The target is a PIN domain-containing protein from Cytophagales: MIVIVDANILFSALISANGKIARLLTDPTLSIRRVSCHYAVVELFKHQPKIVKYAKKPLEEVIDDLSTLINNLKLYNETLIESQHWQEAARLTAGVDSFDISYVALTLQTDGWLWTGDKKLTAHLQGLEFNRVINTEELYQILNQPEKES

The starting design is a 93-residue minibinder: QRKLRRIQIEALETYKIKVREKIIELKKTSKGKSFYFFDNPDDAEIILEQLLFSLYRDVMKGKLSEEEASKVFEKGASGFLEFLELLLKRRQQ

The site is mostly helical. Target residues V41, V42, F45, L59, I63, L66 and I70 form a nonpolar surface, bordered by H38, Y39, K46, Q48, E60 and D64. The binder meets it with a loop and with helices 2 and 3.

All structures and effects here are computed, and none has been tested by experiment. Each mutant is compared with its parent, the best design up to that point.

## Mutant 1: positions 72 and 79

V72→W with G79→I, compared with the parent, is predicted to reduce affinity sharply. Both lie in helix 3. W72 only grazes target K46 and P49, adding little to the valine's marginal contact. I79 rests against target F45 and Q48, which the glycine hardly reaches. The contacts do not explain the loss, though added bulk may hinder the helix's approach. The parent stays.

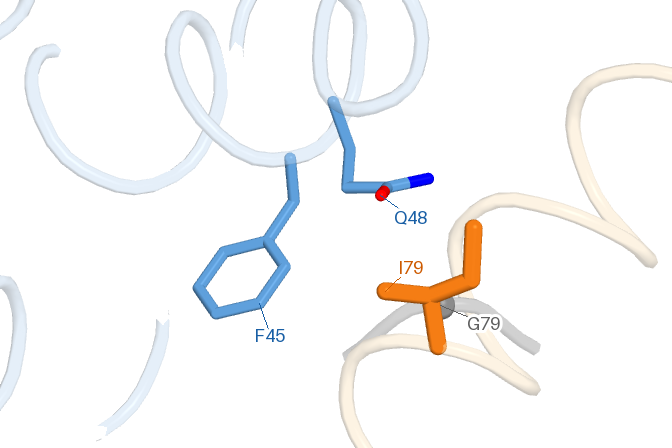
G79→I beside target F45 and Q48, with the old side chain gray, the new one orange and target residues blue. These views use one predicted model apiece and draw its polar contacts as dashes; some don't hold up in repeat predictions, and the text doesn't count them.

## Mutant 2: positions 57 and 83

R57→G and F83→Y make the binder bind far worse in the model, and no reliable complex emerges. In the parent, R57 only brushes target Y39, while F83 lies against target F45, I63 and L66. Glycine may destabilize helix 2, and tyrosine may bury a hydroxyl among nonpolar groups. Neither replacement is kept.

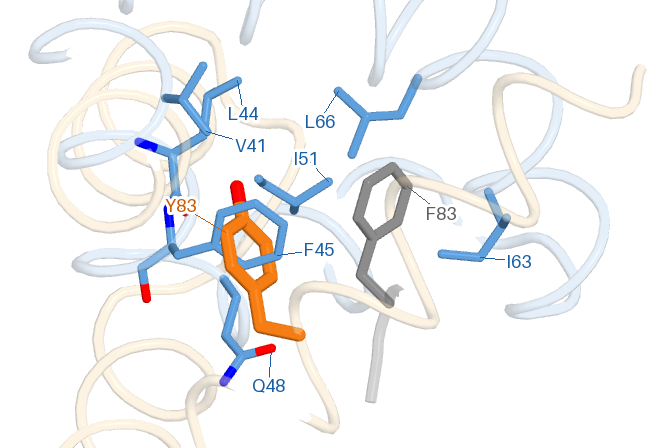
F83→Y laid onto the parent's pose, near target residues including F45, I63 and L66.

## Mutant 3: positions 37 and 83

For F37→Y with F83→Y, predicted binding is much lower, again without a dependable pose. The parent's loop residue F37 sits against target H38, V41, I70 and L75, so both new hydroxyls enter largely nonpolar surroundings. Suspicion falls on Y83, shared with the previous mutant, but it is not tested alone. Both phenylalanines remain.

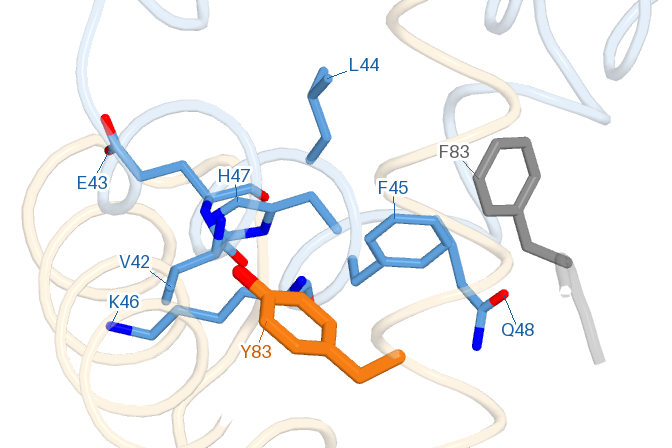
F83→Y laid onto the parent's pose, with target residues V42 through Q48.

## Mutant 4: positions 58 and 87

D58→M with L87→Y is predicted to reduce affinity. Methionine gives up the salt bridge from helix 2 to target K46, while Y87 in helix 3 settles on target I63 and S67, which the leucine only skims.

The binder shifts. Its Y36 gains contact with target I70 and N71, and its I46 with target N77, but S54 and L55 let go of target K46 and F37 leaves target L75. The new packing apparently cannot repay the lost hold on the lysine, and the parent stands.

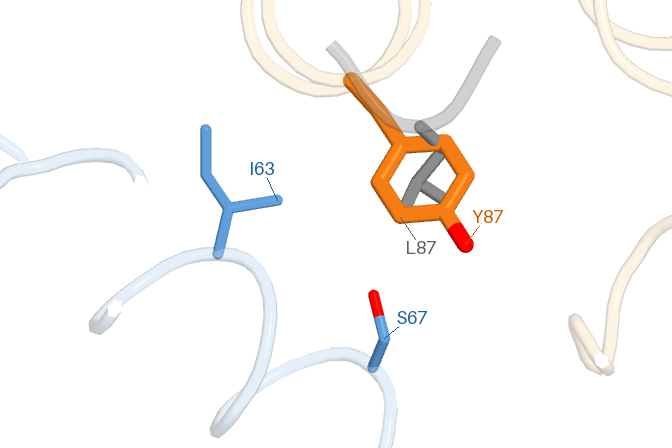
L87→Y beside target I63 and S67.

## Mutant 5: position 58

D58→R alone makes the modelled binding far worse, leaving no trustworthy pose. The aspartate's salt bridge to target K46 is impossible for arginine, which probably repels the lysine instead. Together with the methionine mutant, this suggests that the negative charge matters. D58 is retained.

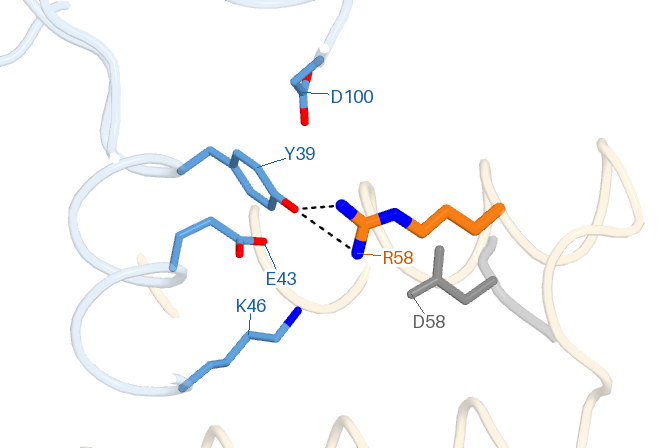
D58→R with target Y39, E43, K46 and D100.

## Mutant 6: positions 37 and 42

For F37→A with D42→E, predicted binding is about steady. Alanine keeps only target L75 among the ring's partners, and binder position 42, in helix 2, makes no lasting contact either way. The pose moves: F83 gains target S67, L51 loses target V42, and R90 loses its salt bridge to target E60. Resettling may offset the missing ring, but the parent is unchanged.

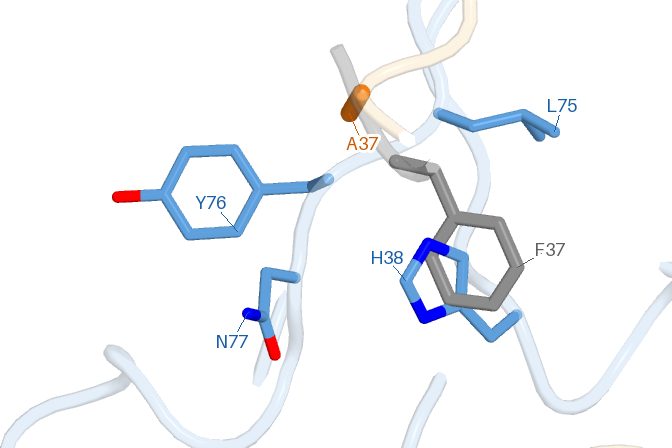
F37→A, with the old binder laid onto the new pose, near target H38, L75, Y76 and N77.

## Mutant 7: position 46

I46→H is predicted to enhance affinity. This helix 2 position leans on target H38 both before and after, so the contacts do not account for the gain. A flat, polar ring may simply suit the neighboring histidine better than a branched hydrocarbon does. This mutant becomes the parent.

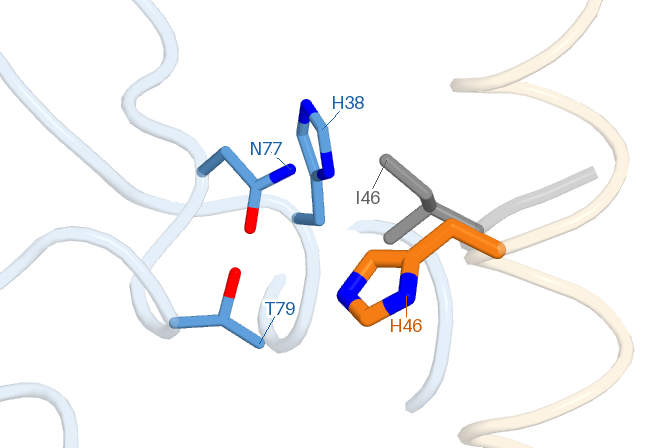
I46→H with target H38, N77 and T79.

## Mutant 8: positions 36 and 82

Y36→E and E82→M make the binder bind better in the prediction. The loop tyrosine has only glancing contact with target N71 and L73, and the glutamate has none that persists. In helix 3, M82 lies against target L59 and I63, where E82 scarcely reaches L59. Covering these aliphatic residues with a nonpolar chain is a plausible source of the gain, although the replacements are not separated. Both carry forward.

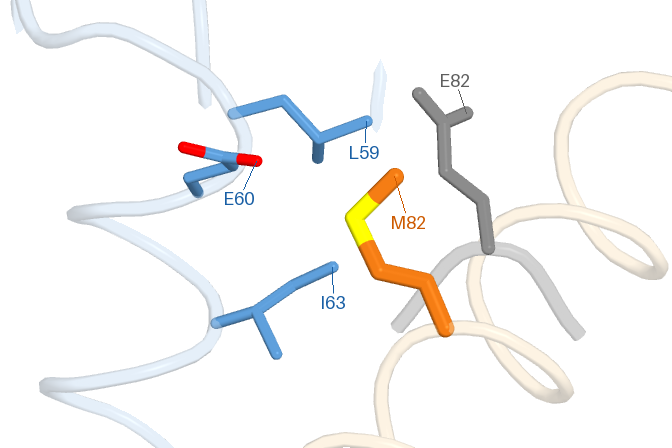
E82→M beside target L59, E60 and I63.

## Mutant 9: positions 43 and 51

For D43→Y with L51→W, computed binding is much lower, and the binder finds no convincing placement. In the parent, D43 touches target H38 and hydrogen-bonds to target N77, while L51 fits against target V42 and K46. Large rings at these helix 2 positions may crowd the interface, and tyrosine could also forfeit the hydrogen bond. Both are discarded.

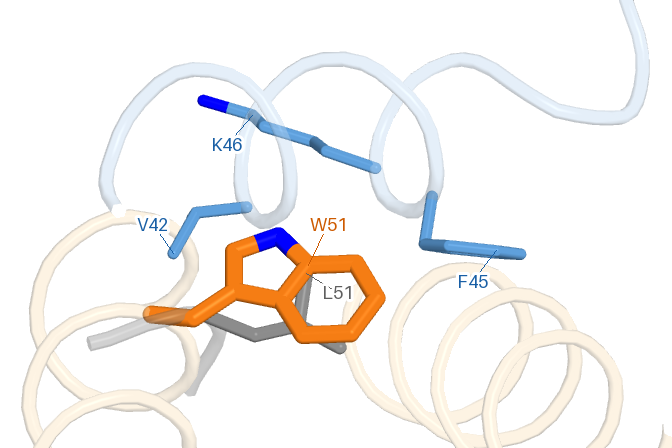
L51→W laid onto the parent's pose, with target V42, F45 and K46.

## Mutant 10: positions 8 and 37

Q8→M with F37→A is predicted to leave affinity about the same. Position 8, in helix 1, has no stable contact with the target in either form. F37 now covers only target I70 and L75, and alanine retains the latter, while binder L86 picks up target E60. The ring appears to contribute little in this parent, which is kept.

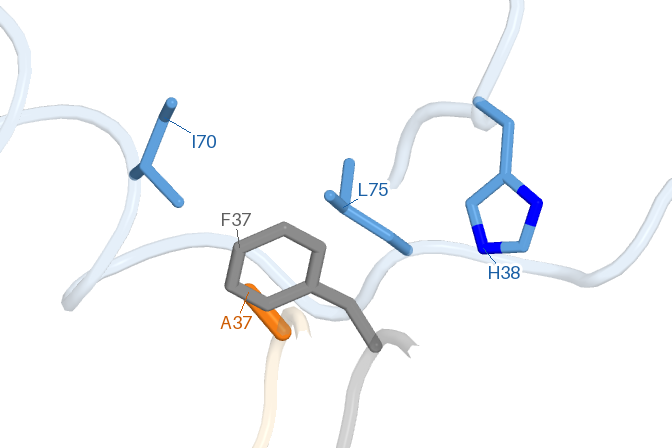
F37→A with target H38, I70 and L75.

## Mutant 11: positions 50 and 91

Q50→M and R91→A improve the modelled binding. In helix 2, the glutamine rests on target V42, and methionine extends that contact to target H38. Position 91, near the end of helix 3, stays clear of the target. Broader packing by M50 may be responsible, though an indirect effect of A91 cannot be excluded. The pair joins the parent.

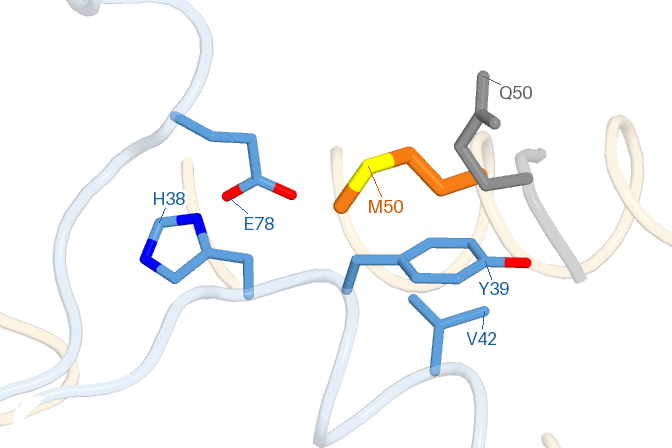
Q50→M with target H38, Y39, V42 and E78.

## Mutant 12: positions 75 and 83

For K75→L with F83→W, predicted binding is higher. Binder position 75, in helix 3, keeps its backbone hydrogen bond to target Q48, and leucine adds packing on target P49. W83 meets the same target residues as the parent's phenylalanine, F45, I63, L66, S67 and I70, but offers them a wider face. Binder F38 also comes to rest on target H38. Either replacement could supply the gain, and both are adopted.

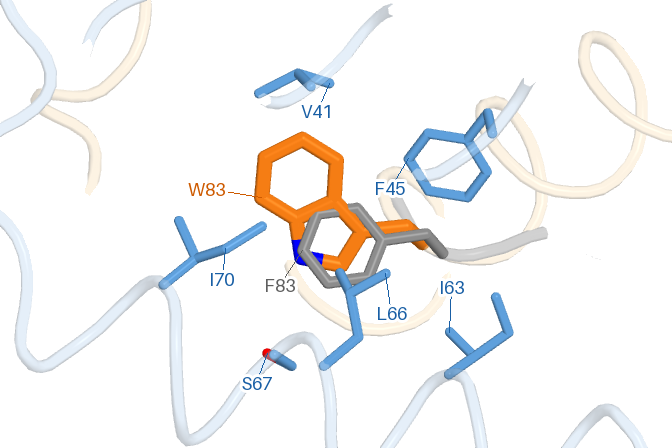
F83→W among target V41, F45, I63, L66, S67 and I70.

## Mutant 13: positions 51 and 83

L51→Y with W83→E is predicted to reduce affinity severely, and no credible complex forms. Glutamate puts a charge where tryptophan covers the mostly nonpolar patch around target F45, probably at a heavy cost in lost hydration. Tyrosine displaces the leucine beside target K46, the second ring tried there in a failing pair. The parent is retained.

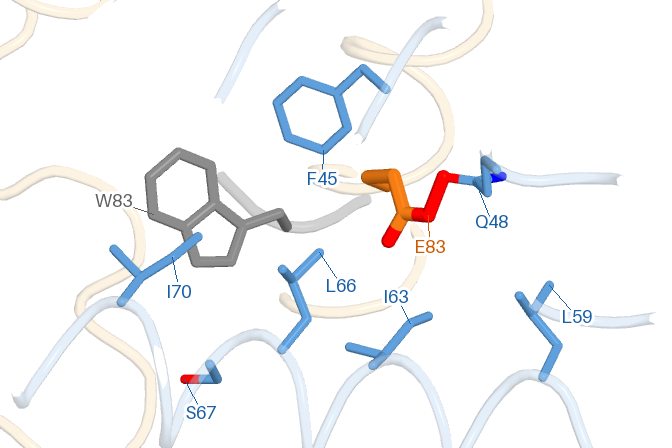
W83→E with target F45, Q48, L59, I63, L66, S67 and I70.

## Mutant 14: position 37

F37→A by itself makes the binder bind worse in the model. In this parent, F37 contacts target I70, N71 and L75 and forms a backbone hydrogen bond to target H38. Alanine keeps only the L75 contact. Binder W83 loses target L66, and gains a hydrogen bond to target S67 as R90 loses one.

The earlier mutants with A37 hold level, but they have other parents and a second replacement. The ring's value therefore seems to depend on context, and F37 stays.

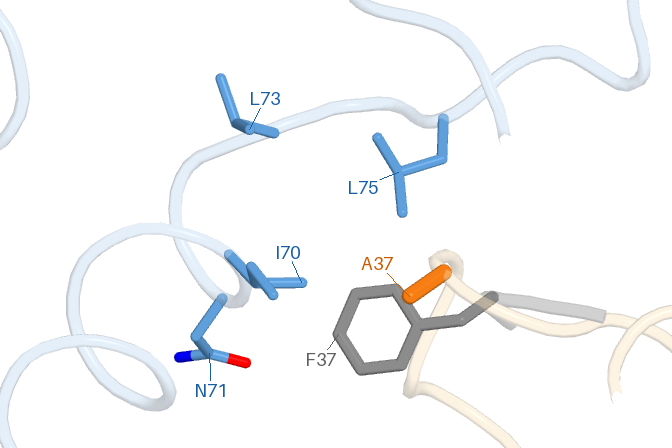
F37→A with target I70, N71, L73 and L75.

## Mutant 15: positions 26 and 50

For L26→I with M50→R, predicted binding is essentially steady. Position 26, in helix 1, remains off the interface. R50 preserves the methionine's contact with target V42, reaches target Y39 and forms a salt bridge with target E78. The cost of dehydrating the charges may cancel their attraction. The parent stays.

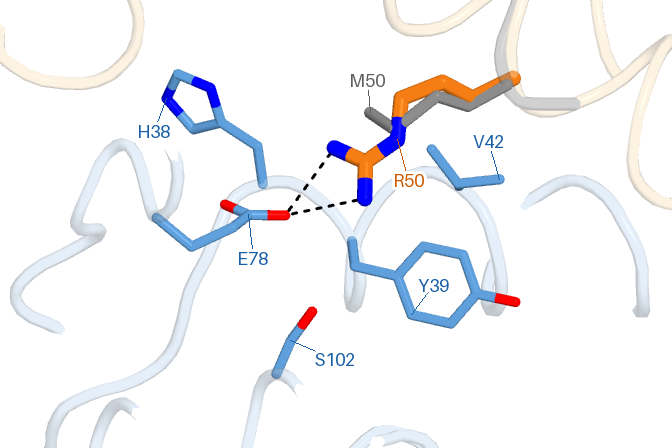
M50→R with target H38, Y39, V42, E78 and S102.

## The resulting binder

The best design is mutant 12, which carries Y36→E, I46→H, Q50→M, K75→L, E82→M, F83→W and R91→A. It has a confidently modelled interface and is predicted to bind far better than the starting design.

Its sequence is: QRKLRRIQIEALETYKIKVREKIIELKKTSKGKSFEFFDNPDDAEHILEMLLFSLYRDVMKGKLSEEEASKVFELGASGFLMWLELLLKRAQQ

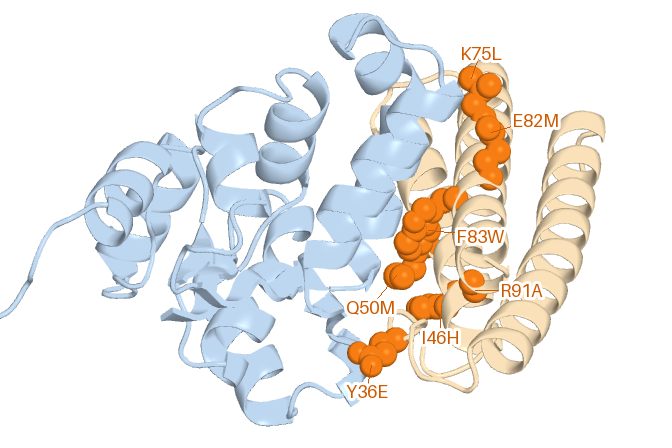
The final complex, with the target pale blue, the binder pale orange and side chains that differ from the start as orange spheres.

## What the target asks of a binder

The predictions favor a large aromatic side chain at binder position 83, over target F45, I63, L66 and I70. Nonpolar F80, M82 and L86 surround it, binder L75 covers target P49, and R90 pairs with target D64 at the edge.

On helix 2, they favor an acid at position 58 facing target K46, supported by L51, S54 and L55. D43 and I47 meet target H38, and histidine is preferred to isoleucine at binder position 46. Position 50 accepts a long, flexible chain over target V42, whether methionine or arginine. In the loop, F37 is worth keeping against target I70 and L75.

The clearest thing to avoid is a positive charge at binder position 58. Tyrosine or glutamate at 83, rings at 43 or 51, added bulk at 72 or 79, glycine at 57 and tyrosine at 37 also accompany large predicted losses, but only in paired replacements, so their individual costs remain uncertain.